The target is small ribosomal subunit protein uS19 from Methanobrevibacter smithii.

Target sequence: MARKIFKYKGYTLEELQDMSLEEVMELFPARQRRSLKRGFLPRQQIVLDKMRKLNKEGSKDGRPVVIRTHCRDMIVLPEMVGTTFGIYNGQNFVEVTIEPEMIGCYFGEFAPTRQKVQHGDPGMGATRSSMFVPLK

Starting nanobody, numbered sequentially along the chain: QWQLVESGGGLVQAGGSLRLSCTASGFDIGYYNMAWYRQTAGNEREWVAFIYVNGNANYAKSVKGRFTISRDNAKNTVYLQMNSLKPEDTAVYYCATYISSPEYGSDYHWGQGTPVTVSS

In silico complex, binder last:
């Protein structure tokens, strides 16, 4: 069976990454688009600058770099795919590697402020979530 | 499930070249940063090269200028072109990616390794 290729509004990840921010934001829901048109807050710009520097220069020792942030209102951009962020949830930094399906979402969606994840279904310990499994 | 399979290792004379391949199944390498590591007996794995989703590459100082990491997303394969090989490059070479998620935590996904021997 052929591997499923990620598409967002008909665009592949490579196509999205070639777009300017202005082009990408037109594909997002109205709330995200309006937020991006206002520009980034200084604390959000710090996150972007760190990510872009990492993507350009790499880590010195090849170890995974986690960019920690409190910016739960940051919108996931195509250029962030593959980067690992530590997103603050009020107590801890939740480490999340950005996958294409997250584009357009807020960081806070991946770091819930209440830590009750073990209360999924009865028998949750026997199954893993399929949300991040690449092949379905 | 997720699987990384290295190939292309072998015996080579010092000064020679080898190209290692790492083919992934179960996921698309184009969405993840990928790396090569190597390990000699009795030592921890040492980072060799890293390739980002955007295509930028980074190298350990000991291999910079001699090794090139690249990938072919259509073939779901990462390569390590190793030139000007030295006996010190003798190791088992591993392909890897580091993934963090709320459900599964943080972990490396490793291939099985491919041995490279560089004779003097």
């Amino acid at each position: 069976m052929a591997r499923k290729i990620f598409k967002y509004k008909g665009y592949t990840l490579e196509e999205l990454q070639d777009m300017s921010l202005e082009e990408v934001m037109e594909l997002f829901p109205a709330r995200q688009r309006r937020s991006l048109k206002r520009g980034f807050l200084p604390r959000q710009q710090i996150v972007l600058d760190k990510m872009r520097k990492l993507n350009k220069e790499g880590s010195k020792d090849g170890r995974p770099v986690v960019i920690r942030t409190h910016c739960r209102d940051m919108i996931v951009l195509p250029e962030m795919v593959g980067t690992t962020f530590g997103i603050y949830n009020g107590q801890n930094f939740v480490e999340v590697t950005i996958e294409p399906e997250m584009i357009g979402c807020y960081f806070g969606e991946f770091a819930p402020t209440r830590q009750k994840v073990q209360h999924g279904d009865p028998g949750m310990g026997a199954t893993r979530s399929s949300m991040f499994v690449p092949l379905k | 499930q997720w699987q990384l399979v290295e190939s292309g290792g072998g015996l080579v004379q010092a000064g020679g070249s080898l190209r290692l391949s790492c083919t992934a199944s179960g996921f698309d390498i184009g969405y993840y940063n990928m790396a090569w590591y190597r390990q000699t007996a009795g030592n921890e794995r040492e980072w060799v090269a890293f390739i980002y989703v955007n295509g930028n590459a980074n190298y350990a100082k000991s291999v910079k200028g001699r090794f090139t990491i690249s990938r072919d997303n259509a073939k779901n394969t990462v390569y390590l072109q190793m030139n000007s090989l030295k006996p010190e490059d003798t190791a088992v070479y591993y392909c890897a990616t580091y993934i963090s998620s709320p459900e599964y935590g943080s972990d490396y996904h490793w291939g099985q390794g491919t041995p490279v021997t560089v004779s003097s």

Every structure and effect on binding described here was computed rather than measured.

## Step 1: I99Y and Y104D

In the binder's CDR3, Ile99 grazed target Thr97, and Tyr104 grazed target Arg128, Ser130 and Val133. Together, I99Y and Y104D weakened predicted binding. Tyr99 hydrogen-bonded to target Glu99, and Asp104 to target Thr127, Ser129 and Ser130. However, the binder shifted, and its Tyr32 and Tyr37 lost their hydrogen bonds, which may have outweighed the gains.

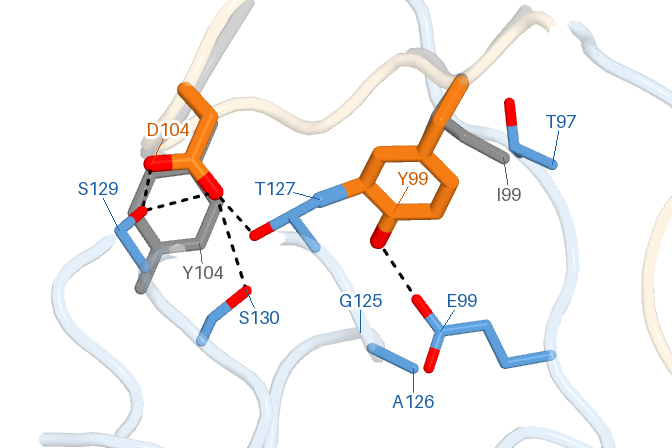
I99Y and Y104D near target Thr97, Glu99, Thr127 and Ser130, with old side chains gray, new ones orange and target residues blue. Only one of the repeated predictions is pictured each time, with dashes for its possible hydrogen bonds; some don't hold up in repeat predictions, and the text doesn't count them.

## Step 2: P102R

Binder Pro102 rested on Val94 and Val96 in a target strand. Modelled binding was diminished by P102R. The arginine lay against target Pro112 instead, and the binder moved. A long, charged side chain probably suited the hydrophobic valines poorly.

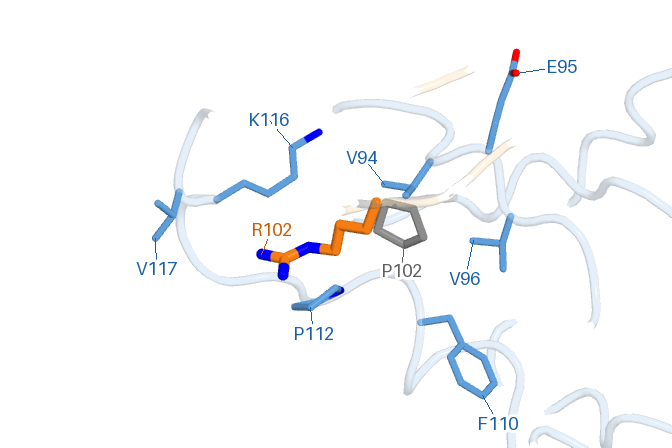
P102R with target Val94, Val96 and Pro112.

## Step 3: I99V

I99V shortened the binder isoleucine that skimmed target Thr97. Modelled in the complex, the variant appeared to be a stronger binder and became the working design. Val99 packed against that threonine, suggesting that the smaller branched side chain sat more comfortably beside the strand.

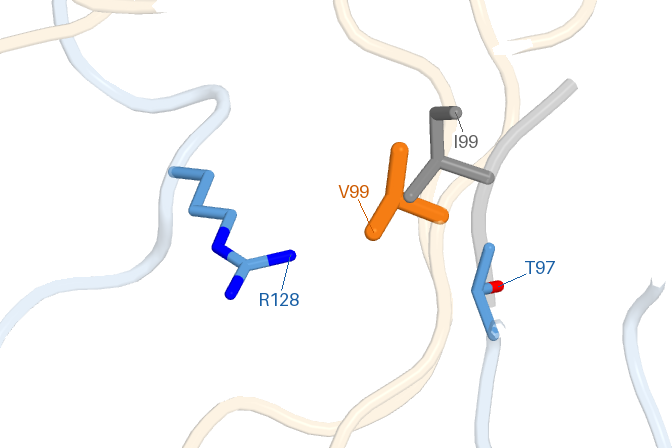
I99V with target Thr97 and Arg128.

## Step 4: Y31V and N58S

Binder Tyr31 hydrogen-bonded to the target's Phe6 backbone and nestled against Phe6, Leu13 and Pro100, while Asn58 only brushed target residues 57 to 59. The Y31V and N58S variant was predicted to engage far less strongly than the working design. Val31 kept target Leu13 and Pro100 but lost Phe6, and the pose shifted. Valine's shorter reach is a plausible cause, though the changes were not separated.

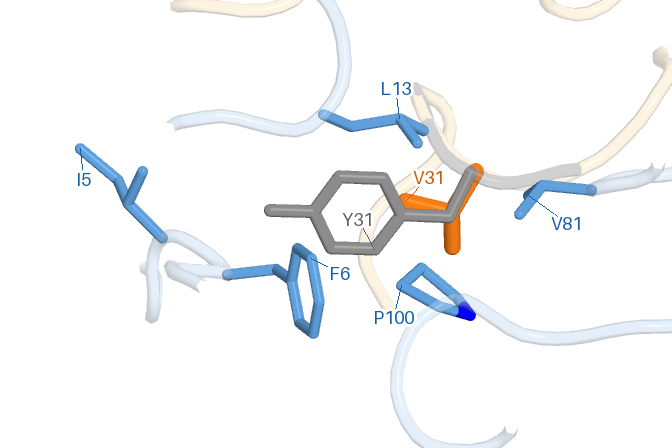
Y31V with target Phe6, Leu13 and Pro100.

## Step 5: V99Y and S100W

Binder Val99 touched target Thr97, and Ser100 lay along target Glu95 and Val96, hydrogen-bonding to Glu95 and, through its backbone, to Thr97. Carrying V99Y and S100W, the binder was expected to attach far less firmly. No reliable pose emerged. Two aromatic rings may be too bulky where the backbones run so close.

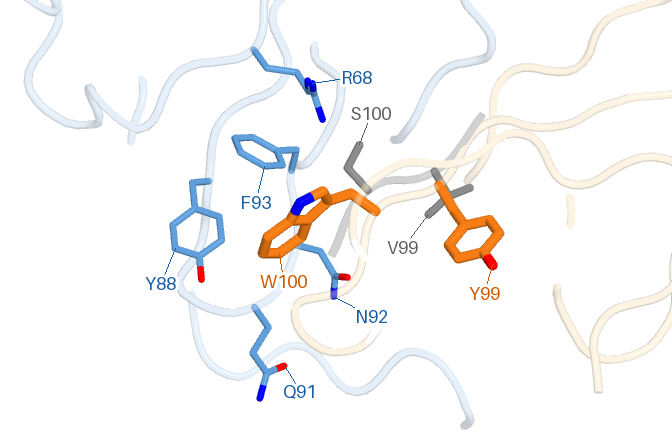
V99Y and S100W near target Arg68, Tyr88 and Phe93, with the old binder overlaid on the new pose.

## Step 6: S100T and D107Y

These changes replaced binder Ser100, paired with the target strand, and Asp107, which had no lasting contact. Predicted engagement fell sharply. Thr100 still touched the strand but lacked the hydrogen bond to target Glu95 and the backbone pairing with Thr97, while Tyr107 found no steady partner. Branching at position 100 may have pushed the loop out of register.

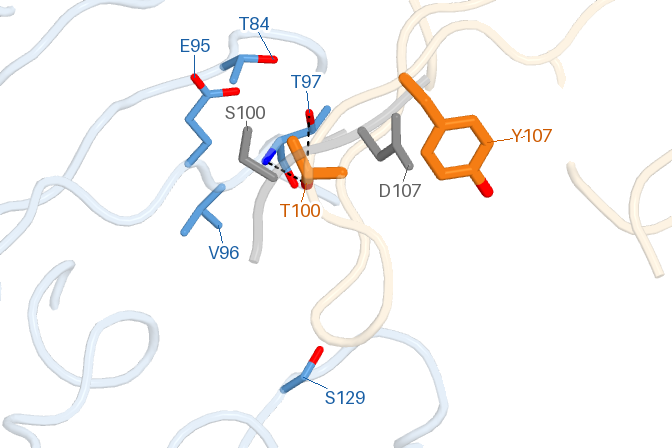
S100T and D107Y with target Glu95, Val96 and Thr97.

## Step 7: Y52N and S100A

Tyr52 in the binder's CDR2 leaned on target Leu54 and Gly58, while Ser100 held target residues 95 to 97. Y52N with S100A greatly weakened predicted binding. The binder could not be placed with confidence, so contacts cannot explain the loss or assign it to either change.

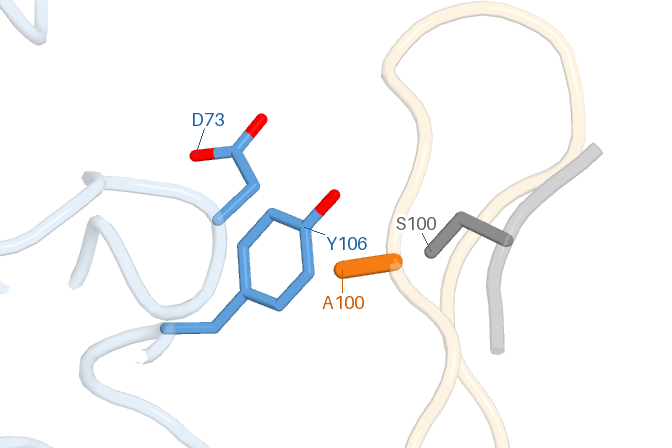
S100A near target Asp73 and Tyr106, with the old binder overlaid on the new pose.

## Step 8: V99L and Y108T

Binder Val99 sat against target Thr97, and Tyr108 against target Pro64. Computed binding was much diminished by V99L and Y108T. The model gave no dependable pose. Aromatic rings stack well on proline, so removing the tyrosine may have hurt, but leucine could also have fitted badly.

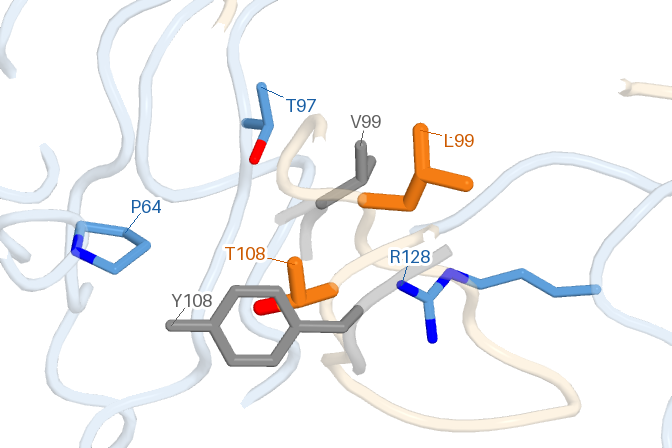
V99L and Y108T with target Pro64, Thr97 and Arg128.

## Step 9: Y32R and S106A

Binder Tyr32 and Ser106 hydrogen-bonded to target Glu99 and Glu95, respectively. In the model, the Y32R and S106A variant seemed a weaker binder. Arg32 formed a salt bridge with target Glu99, but Ala106 hardly reached Glu95, and CDR3 lost packing against target Val94 and Val96. The new charge pair apparently could not compensate.

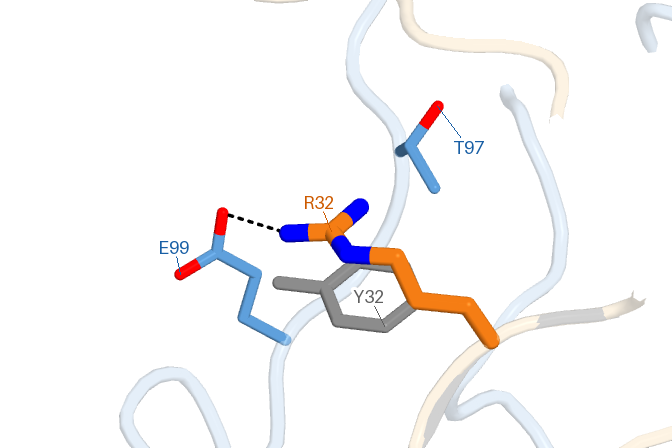
Y32R with target Thr97 and Glu99.

## Step 10: V99I and P102G

Binder Val99 contacted target Thr97, and Pro102 covered target Val94 and Val96. With V99I and P102G, the binder was predicted to engage far less strongly than the working design. Gly102 gained a backbone hydrogen bond to target Glu95 but left the valines, and Ile99 scarcely met Thr97. Beyond undoing step 3, the pair probably made the loop more flexible.

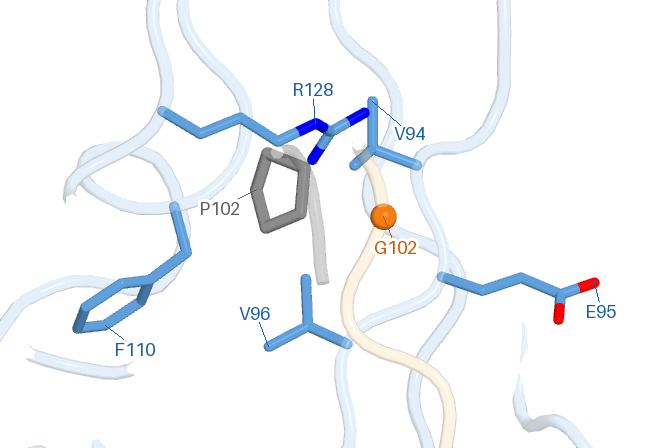
P102G with target Val94, Glu95 and Val96.

## Step 11: D28T and S100A

Asp28 in the binder's CDR1 lightly touched target Arg3 and Lys4, while Ser100 bonded to target Glu95 and Thr97. Carrying D28T and S100A, the binder was expected to attach more firmly, and both changes were kept. Thr28 hydrogen-bonded to the target's Lys4 backbone. Ala100 gave up the bond to target Glu95 but preserved the packing and backbone pairing, so the serine hydroxyl seemed dispensable here. Neither change was tested alone.

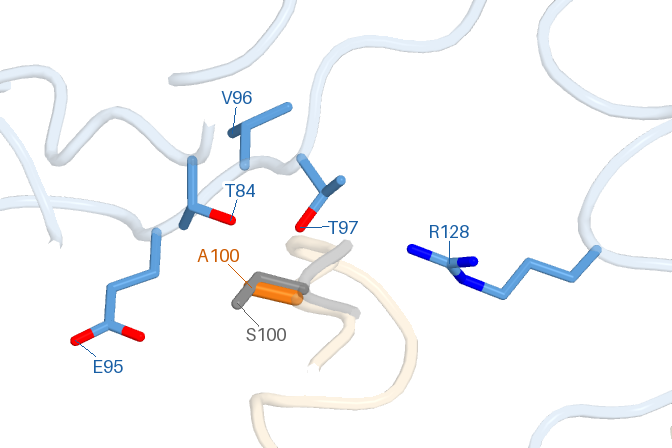
S100A with target Thr84, Glu95, Val96 and Thr97.

## Step 12: Y52T and E103W

Binder Tyr52 lay on target Leu54 and Gly58 and bonded to the Ser59 backbone, while Glu103 grazed target His119 and Met131. With Y52T and E103W, predicted engagement remained about steady, and the working design stood. In a shifted pose, Trp103 packed against target Val117, Met131 and Leu135, whereas Thr52 only brushed target Asn55. Gain and loss may have cancelled.

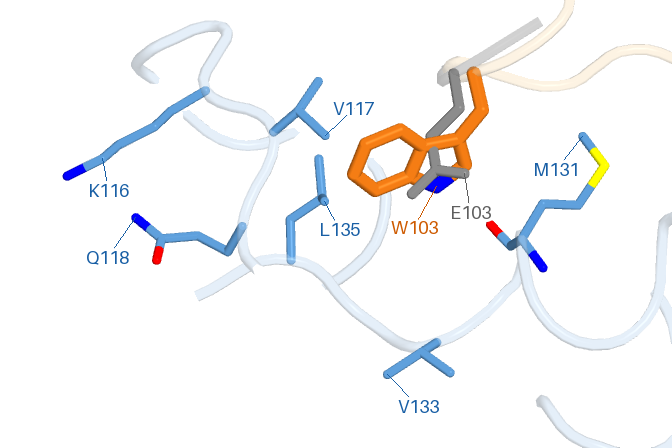
E103W with target Val117, Met131 and Leu135.

## Step 13: Y52Q and N54L

Binder Tyr52 still contacted target Leu54, Gly58 and Ser59, and binder Asn54 bonded to the target's Asn55 backbone. Y52Q with N54L improved predicted binding, and both joined the working design. Gln52 hydrogen-bonded to the backbone of target Leu54 and rested on Asn55, while the binder's new leucine packed against target Gln17 and Asn55. A flexible amide beside a nonpolar side chain seemingly fitted this helical surface better, though their separate contributions are unknown.

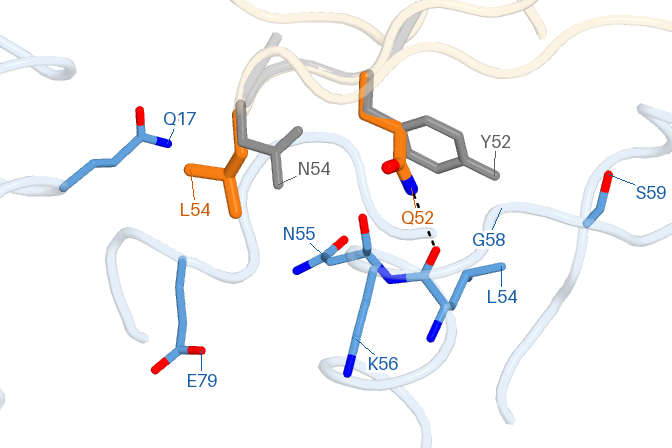
Y52Q and N54L with target Gln17, Leu54 and Asn55.

## Step 14: L54A and A100L

Binder Leu54 touched target Gln17 and Asn55, and Ala100 lay against target Glu95 and Val96. Modelled binding was greatly diminished by L54A and A100L. Ala54 made no stable contact. Leu100 kept the strand pairing and reached target Thr84, but binder Tyr98 and Ser106 lost their hydrogen bonds to target Glu95. Lost CDR2 packing and crowding at the strand could both have contributed.

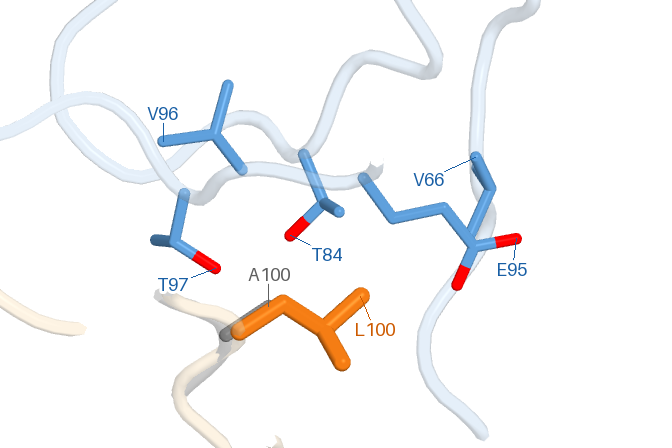
A100L with target Thr84, Glu95 and Val96.

## Step 15: P102V

P102V replaced the binder proline lying on target Val94 and Val96. The modelled variant seemed much the same as a binder and was not carried forward. Val102 only skimmed target Val94 and Phe110, while binder Phe50 gained packing against target Gly58, Ser59 and Gly62, perhaps making up the difference.

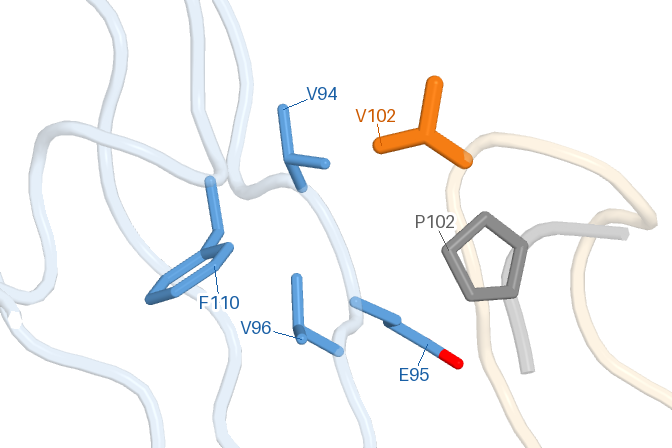
P102V with target Val94, Val96 and Phe110.

## The resulting design

The best design came from step 13 and carried D28T, Y52Q, N54L, I99V and S100A. Its predicted binding was far better than the starting nanobody's, with a confidently modelled interface.

Final sequence: QWQLVESGGGLVQAGGSLRLSCTASGFTIGYYNMAWYRQTAGNEREWVAFIQVLGNANYAKSVKGRFTISRDNAKNTVYLQMNSLKPEDTAVYYCATYVASPEYGSDYHWGQGTPVTVSS

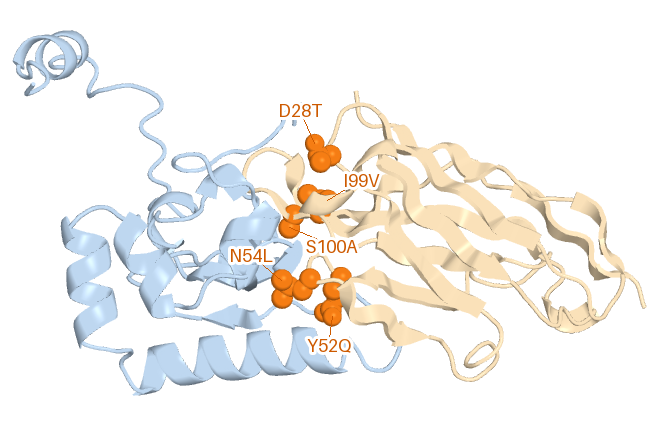
The final complex, with the target pale blue, the binder pale orange and side chains that differ from the start as orange spheres.

## What this target wants

The predictions favor a CDR3 lying closely along target residues 94 to 97, paired through its backbone with Thr97. On the binder, that means valine at 99, a small unbranched residue at 100, and proline or valine at 102. Binder Tyr98 and Ser106 supply hydrogen bonds to target Glu95, and Tyr98 and Tyr108 cover target Pro64.

In CDR1, the favored arrangement has Thr28 at the target's Lys4 backbone, Tyr31 on the hydrophobic patch around target Phe6, and Tyr32 on target Glu99. In CDR2, it combines glutamine at 52 with leucine at 54 around target Asn55.

The predictions argue against arginine at binder position 102. They also disfavor glycine there, larger side chains at 99, bulk or branching at 100, and replacing the tyrosines at 31, 32 or 108, although most of that evidence came from paired changes. New contacts seldom helped predicted binding when they came at the expense of existing ones.